# Mutating a minibinder against a YqcC family protein

The starting design is an 84-residue minibinder that lays its β-sheet against a YqcC family protein from Paraglaciecola.

Target: MPCRYKEVEVLLKKLEKQMTLALLWSDAPPSDVDLNSQAPFACDKIPFEHWLQFIFIPKMTMVVNSRNSLPQNLLLMPMAEQSFLGRSHLSKVLLVIAEIDRWFECFSRESRV

Starting binder: MEELIERLAELLGGYSALWFWDDNGEPSTVELAGRVPKEKREEVERLIREIKERWRSEAPLYIALYAEDPPGKPEEIYVIRPRR

Folding the sequences together gives this model.
Amino acid sequence: MPCRYKEVEVLLKKLEKQMTLALLWSDAPPSDVDLNSQAPFACDKIPFEHWLQFIFIPKMTMVVNSRNSLPQNLLLMPMAEQSFLGRSHLSKVLLVIAEIDRWFECFSRESRV
Amino acid sequence: MEELIERLAELLGGYSALWFWDDNGEPSTVELAGRVPKEKREEVERLIREIKERWRSEAPLYIALYAEDPPGKPEEIYVIRPRR
Repeated sequence: MPCRYKEVEVLLKKLEKQMTLALLWSDAPPSDVDLNSQAPFACDKIPFEHWLQFIFIPKMTMVVNSRNSLPQNLLLMPMAEQSFLGRSHLSKVLLVIAEIDRWFECFSRESRV
Repeated sequence: MEELIERLAELLGGYSALWFWDDNGEPSTVELAGRVPKEKREEVERLIREIKERWRSEAPLYIALYAEDPPGKPEEIYVIRPRR
């Protein structure tokens, strides 16, 4: 497995672990209607943590497992900071999101050739 | 087109972005969400109109614009598709 896919896999597992420890990991998936939102990050239908758990992580895991093209542009921190405002117990989740943003910033720079 | 998205990002007070790919390596979703400073609203709207005119990707572009403060539901949502 190419090093970049392994690195992304590690980041996704860190994100799940920190979300679980922070009690953000839900046992109840959103409805199919909410999952099919026509808005970025499903922002009109579900909270950001559910978008991470039920849309982002599964899609990225599929990309890693199938070795499909990684996202060219990824920046999650502004939505995360806005969505987690006032919830200081989520600081370790924000740290992992920052790691993900940094990783994809480097990846996008290399891919723009 | 990347230049237009970068110009849009420079106008926003903060934004998130994500471009996903499908199993065939084609773009499947292109998403952008950000806060609009009040003094930048006209310029943001002008740039979105330019993006609508020039968008040629088969993937739709989703844009959500939020009020500058406080965080809440988006004020506007755009679904931009290629013209025929």

The binder's first strand pairs with the backbone of target N73 and L75, while binder L18 reaches into a hydrophobic patch of target F41, W51, P71 and L74. The other strands cover the target loop from Q38 to D44. Every structure and binding effect here is computed, not measured. Each step mutates the current lead, the best design so far.

## E31→Q/Y62→K

Is E31→Q/Y62→K positive, negative or neutral for affinity? Positive, the prediction says, and it becomes the current lead.

On strand 2, Q31 keeps the hydrogen bond to target F41's backbone and now packs against F41 as well as P40. On strand 3, K62 meets target Q38 and P40, as tyrosine did. The added net positive charge may suit a loop carrying target D44, though neither mutation is tested alone.

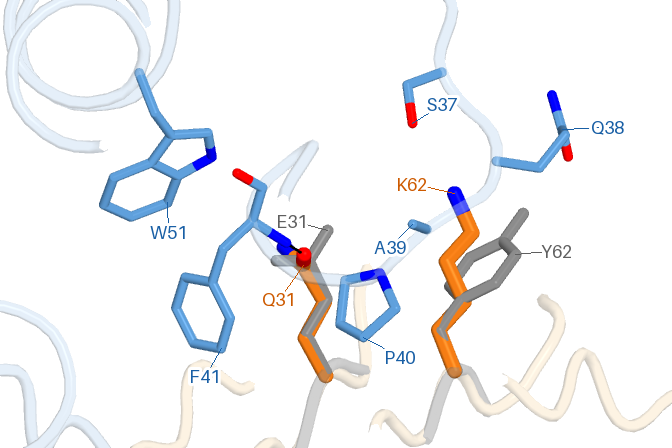
E31→Q/Y62→K near target Q38, P40 and F41, with old side chains gray, new ones orange and target residues blue. Throughout, dashed lines are the polar contacts of just the one model drawn; the text follows the consensus of the predictions, so the two can differ.

## A33→M/Y66→T

If the current lead acquires A33→M/Y66→T, which way does binding move? Downward, as modelled.

On strand 2, M33 reaches beyond target F41 to C43 and M79. On strand 3, however, T66 gives up tyrosine's contact in the current lead, target Q82, and binder L18 loses target F56. The long methionine may disturb how the sheet sits.

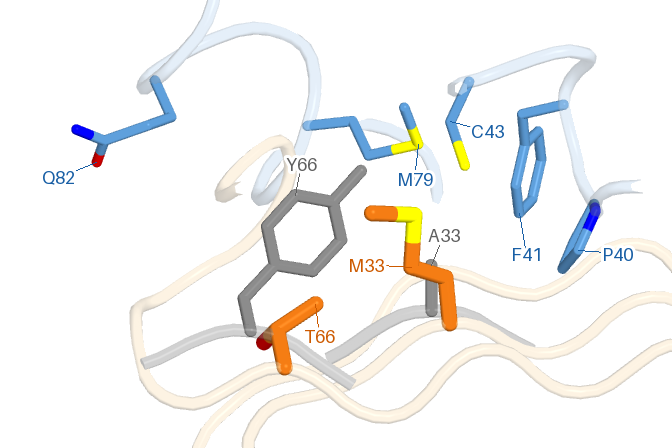
A33→M/Y66→T beside target F41, C43, M79 and Q82.

## Y15→K/S16→A

Is the Y15→K/S16→A variant a worse binder than the current lead? Yes, it is predicted to be far worse.

In the loop before strand 1, Y15 rests on target L75, while S16 touches target F41 and M79 and hydrogen-bonds to the backbone of L75 and M79. Their replacements only graze the target. Alanine has no hydroxyl, which plausibly costs this loop its anchor.

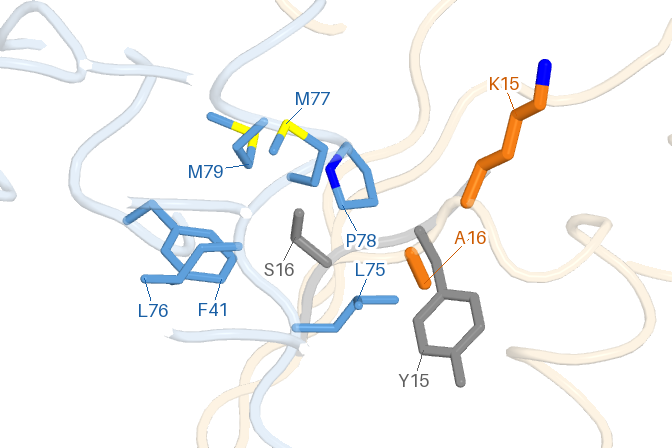
Y15→K/S16→A with target F41, L75, P78 and M79.

## A33→V/P71→F

Could A33→V/P71→F give a tighter hold? No, the expected hold is looser.

V33 adds target P40 to its F41 contact, but binder F71, in a loop, loses proline's contact with target Q82. Binder S16 also stops packing against target M79, and binder W19 loses its backbone bond to target N73, suggesting a wider disturbance.

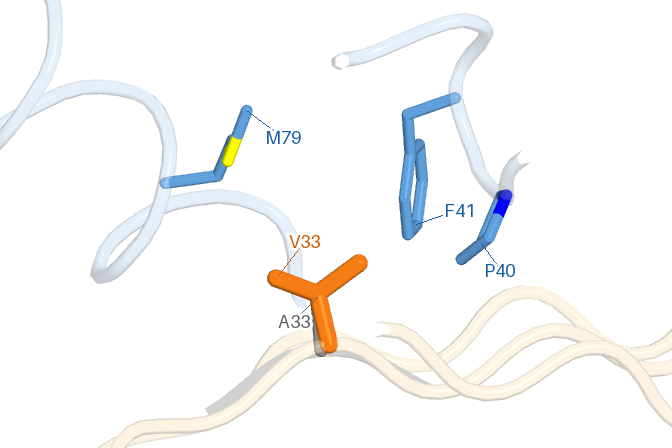
A33→V beside target P40, F41 and M79.

## Q31→L/K62→F

Would dropping Q31→L/K62→F mean missing a better binder? No, predicted binding declines sharply.

Both positions lie against target P40, and the variant cannot be placed reliably. Leucine's side chain cannot hydrogen-bond to target F41's backbone, a likelier cause than the ring at 62, where the starting design accommodates tyrosine.

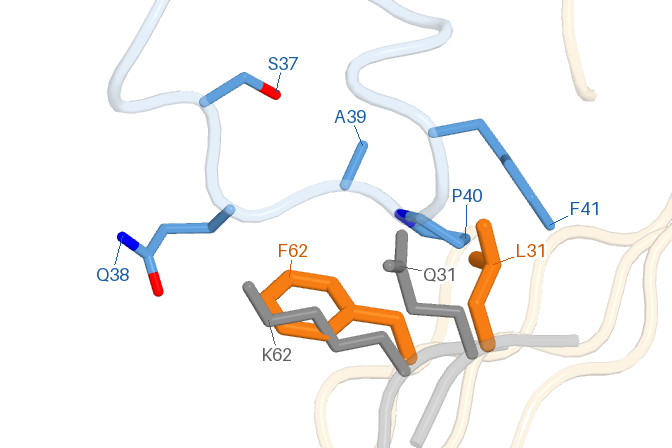
Q31→L/K62→F laid onto the earlier pose, near target Q38, P40 and F41.

## L18→R/L32→M

How does L18→R/L32→M rate for affinity? Strongly negative in the prediction.

No dependable binding arrangement emerges. Binder L18 sits among target F41, W51, F56, P71 and L74, whereas binder L32 only skims target P40 and F41. Burying arginine's charge in that hydrophobic patch is probably the main cost.

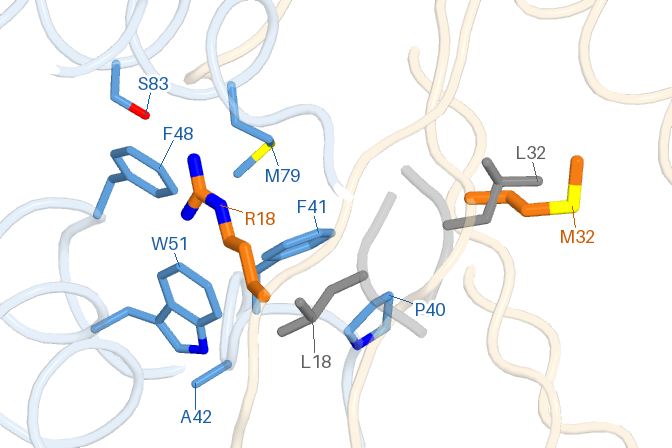
L18→R/L32→M overlaid on the earlier pose, with target P40, F41 and W51.

## Y15→R/S16→A

Suppose the current lead takes on Y15→R/S16→A: where does binding go? Steeply downward, as computed.

R15 merely brushes target L75 and P78. A16 still meets target F41 but loses serine's hydrogen bonds. A new bond from binder R81 to target Q38 apparently cannot compensate.

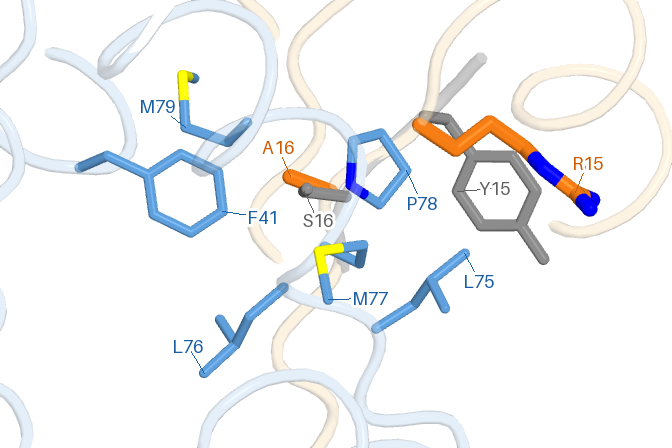
Y15→R/S16→A near target F41, L75, P78 and M79.

## A33→F/I77→W

Does A33→F/I77→W bind less well than the current lead? Yes, much less well in the prediction.

Both rings touch more of the target: F33 adds target P78 and M79, and W77, on strand 4, adds target P40 and D44. Binder S16, though, stops packing against target M79. The bulk may crowd an already close fit.

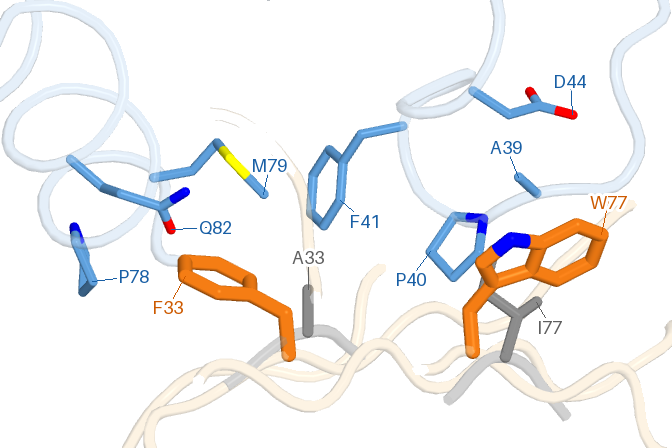
A33→F/I77→W among target P40, F41, D44, P78 and M79.

## W19→Y/P71→L

Might W19→Y/P71→L strengthen the grip? No, the modelled grip stays similar, and the current lead stands.

Y19 preserves strand 1's backbone bonds to target Q72 and N73, which need no particular ring, and adds packing against Q72. Binder L71 lets go of target Q82, suggesting that proline's contact is dispensable.

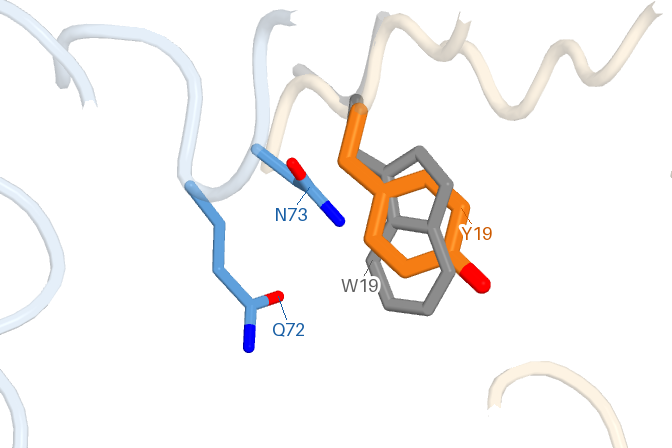
W19→Y beside target Q72 and N73.

## S16→E/I63→A

Would discarding S16→E/I63→A throw away an improvement? No, computed binding falls heavily.

The variant finds no convincing placement. Glutamate is probably too long and too charged for serine's niche by target L75 and M79. Binder I63 hardly reaches target P40, but trimming it could weaken the binder's own fold.

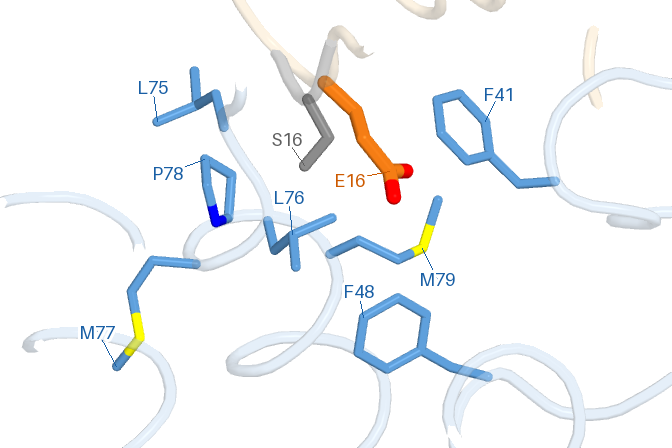
S16→E with target F41, L75 and M79.

## K62→I/Y66→F

Is K62→I/Y66→F a gain, a loss or neither for affinity? A predicted loss.

I62 adds target A39 to Q38 and P40, F66 trades target Q82 for C43, and binder Q31 stops packing against target F41. Removing the charge or the hydroxyl could matter, but this pair cannot separate them.

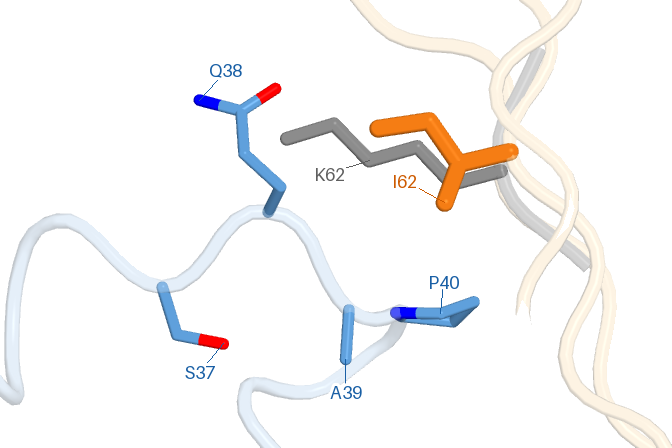
K62→I beside target Q38, A39 and P40.

## L18→M/W19→I

With L18→M/W19→I added, which direction does binding take? Upward, as modelled, and both mutations join the current lead.

M18 keeps target F41, W51, F56 and L74 but releases P71, while I19 retains the backbone pairing. Binder F20 exchanges target M60 for L70, and binder R81 bonds to target Q38. Flexible methionine may fit the patch better, and β-branched isoleucine may steady the strand.

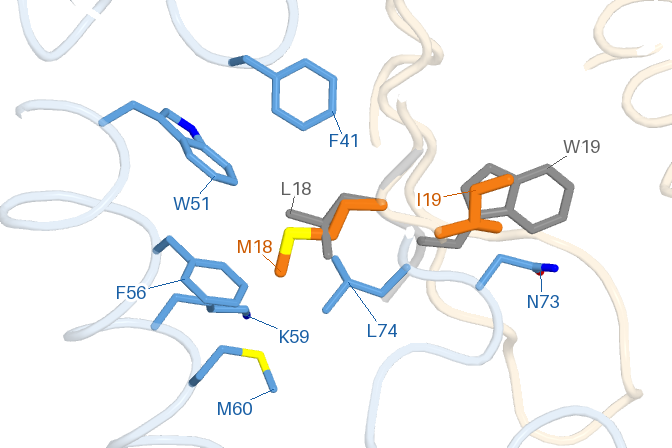
L18→M/W19→I among target F41, W51, F56, N73 and L74.

## F20→Y/I63→K

Is F20→Y/I63→K weaker than the current lead? Yes, it is expected to be far weaker.

Binder F20 lies against target K59, L70 and P71, and binder I63 is peripheral to the interface. With no trustworthy placement for the variant, the cause is uncertain: the hydroxyl may be awkward to bury, or lysine may unsettle strand 3.

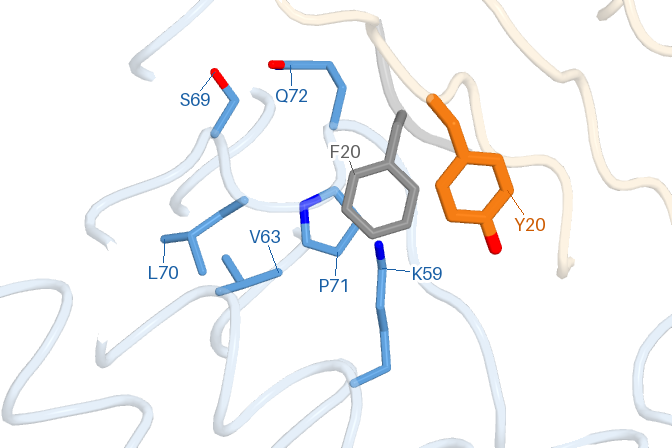
F20→Y superimposed on the earlier pose, near target K59, L70 and P71.

## I19→W/Q31→E

Can I19→W/Q31→E tighten the hold? No, the predicted hold loosens.

Both mutations restore starting residues. W19 makes the same contacts as isoleucine, and E31 keeps its hydrogen bond to target F41 but no longer packs against it. This small difference does not settle which mutation is responsible.

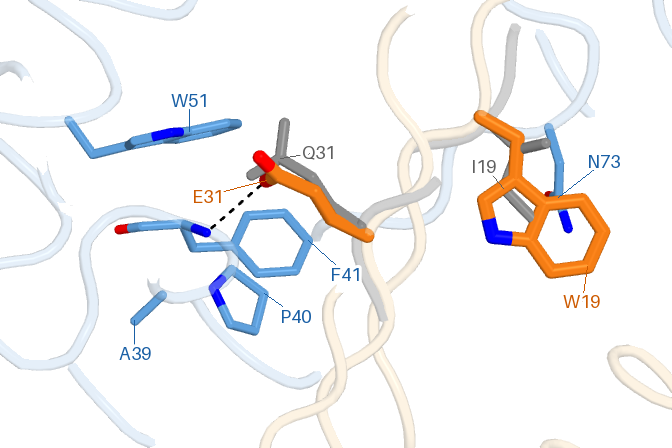
I19→W/Q31→E with target P40, F41 and N73.

## S16→D/K62→I

Would skipping S16→D/K62→I overlook a stronger binder? No, modelled binding drops sharply.

The complex has no reliable arrangement. Aspartate cannot donate hydrogen bonds as serine can, so it may suit the backbone of target L75 and M79 poorly. I62, replacing the lysine on target Q38 and P40, also appears in an earlier loss and may contribute.

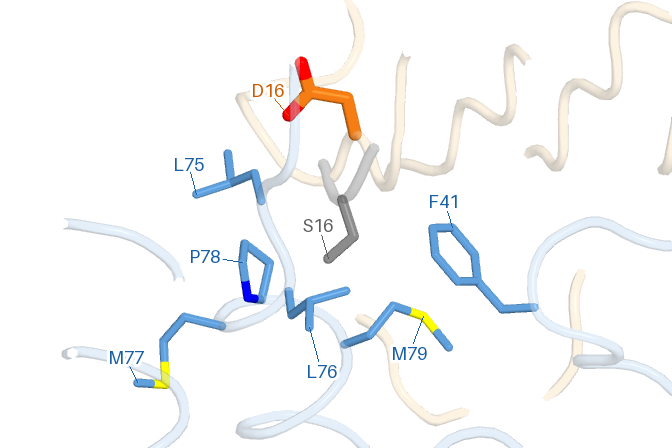
S16→D placed on the earlier pose, beside target F41, L75 and M79.

## E2→M/F20→M

Does E2→M/F20→M count as positive, negative or neutral for affinity? Neutral, as computed, so neither mutation is kept.

On helix 1, M2 loses glutamate's salt bridge to target R112. M20 keeps target P71 but loses K59 and L70. Neither the bridge nor the ring appears essential.

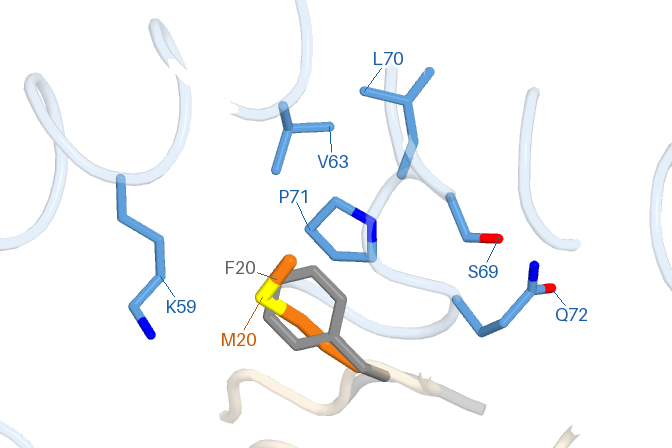
F20→M near target K59, L70 and P71.

## D22→V/Q31→E

If D22→V/Q31→E enters the current lead, how does binding respond? It rises in the prediction, and both mutations are carried forward.

On strand 1, V22 meets target S69, where aspartate had no lasting contact. E31 keeps glutamine's contacts. The binder also shifts: Y15 leaves target L75 for P78 and E81, hydrogen-bonding to the latter, and S16 loses target F41 and its bond to L75. Since Q31→E was earlier part of a loss, strand-favoring valine is the likelier driver, though it is not isolated.

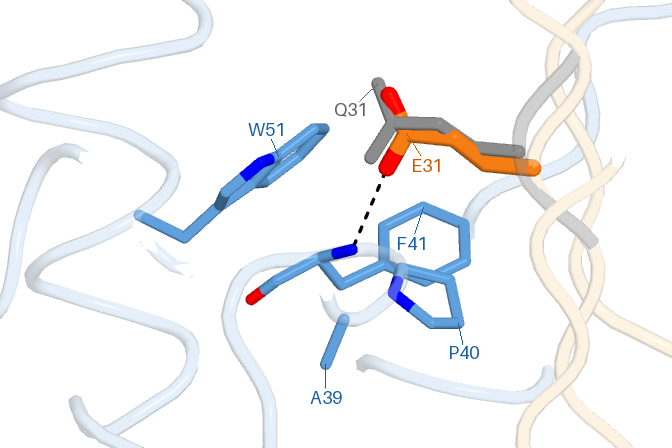
Q31→E beside target P40, F41 and W51.

## F20→V/Y66→F

Is F20→V/Y66→F a poorer binder than the current lead? No, it is predicted to be about equivalent, and is not adopted.

In the shifted pose, binder F20 bonds through its backbone to target Q72 and rests against Q72 and N73; valine does the same. F66 keeps target M79 and Q82 and adds C43, while binder R35 loses its bond to Q82. Tyrosine's hydroxyl seems optional here.

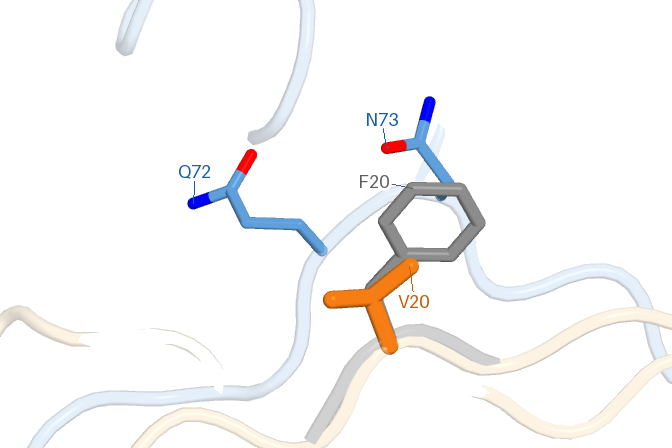
F20→V with target Q72 and N73.

## S16→A/F20→V

Would leaving out S16→A/F20→V forfeit a better binder? No, expected binding is about the same, and the current lead stays.

V20 again preserves the pairing with target Q72. Binder S16 now only grazes target L75 and P78, as does alanine. A mutation that twice accompanied large losses is tolerated, probably because serine no longer anchors the loop.

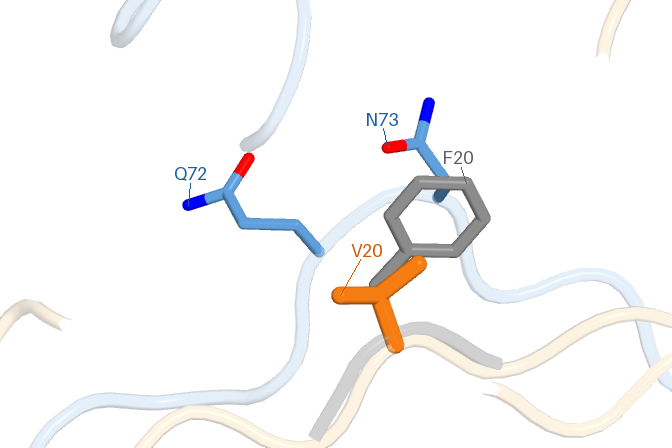
F20→V next to target Q72 and N73.

## What this target wants from a binder

The best design comes from step 17 and is predicted to bind far better than the start. It carries L18→M/W19→I/D22→V/Y62→K, with position 31 back at glutamate.

Final binder: MEELIERLAELLGGYSAMIFWVDNGEPSTVELAGRVPKEKREEVERLIREIKERWRSEAPLKIALYAEDPPGKPEEIYVIRPRR

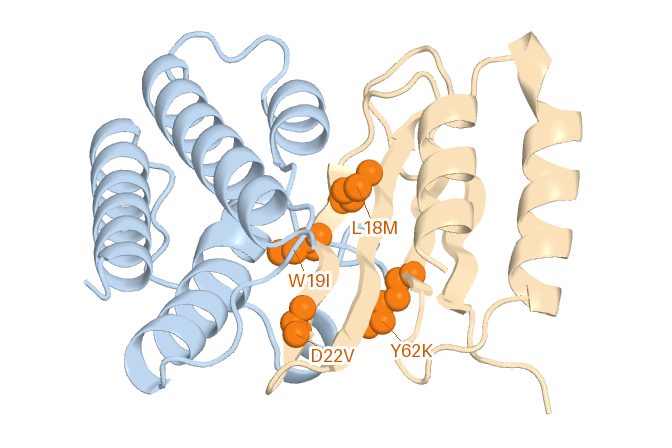
The final complex, with the target pale blue, the binder pale orange and side chains that differ from the start as orange spheres.

The predictions favor a strand that pairs with the target backbone around Q72 to L75 and supplies hydrophobic side chains. In the final pose, binder I19 covers target F41, F56, P71 and L74, much as L18 once did. Binder W21 covers target F56, K59, M60 and P71, and V22 meets target S69. Binder positions 18 and 20 provide the backbone pairing, with phenylalanine or valine acceptable at 20.

Around target P40 and F41, they favor a hydrogen-bonding side chain at binder position 31, small alanine at 33 and lysine at 62. Rings at binder positions 15 and 66 cover the target helix from P78 to Q82.

Although every comparison involves paired mutations, the predictions argue against charge in the hydrophobic patch, bulk at binder position 33 and replacing binder I63 with alanine or lysine. They favor keeping binder S16 whenever the pose lets it hydrogen-bond to the target's backbone.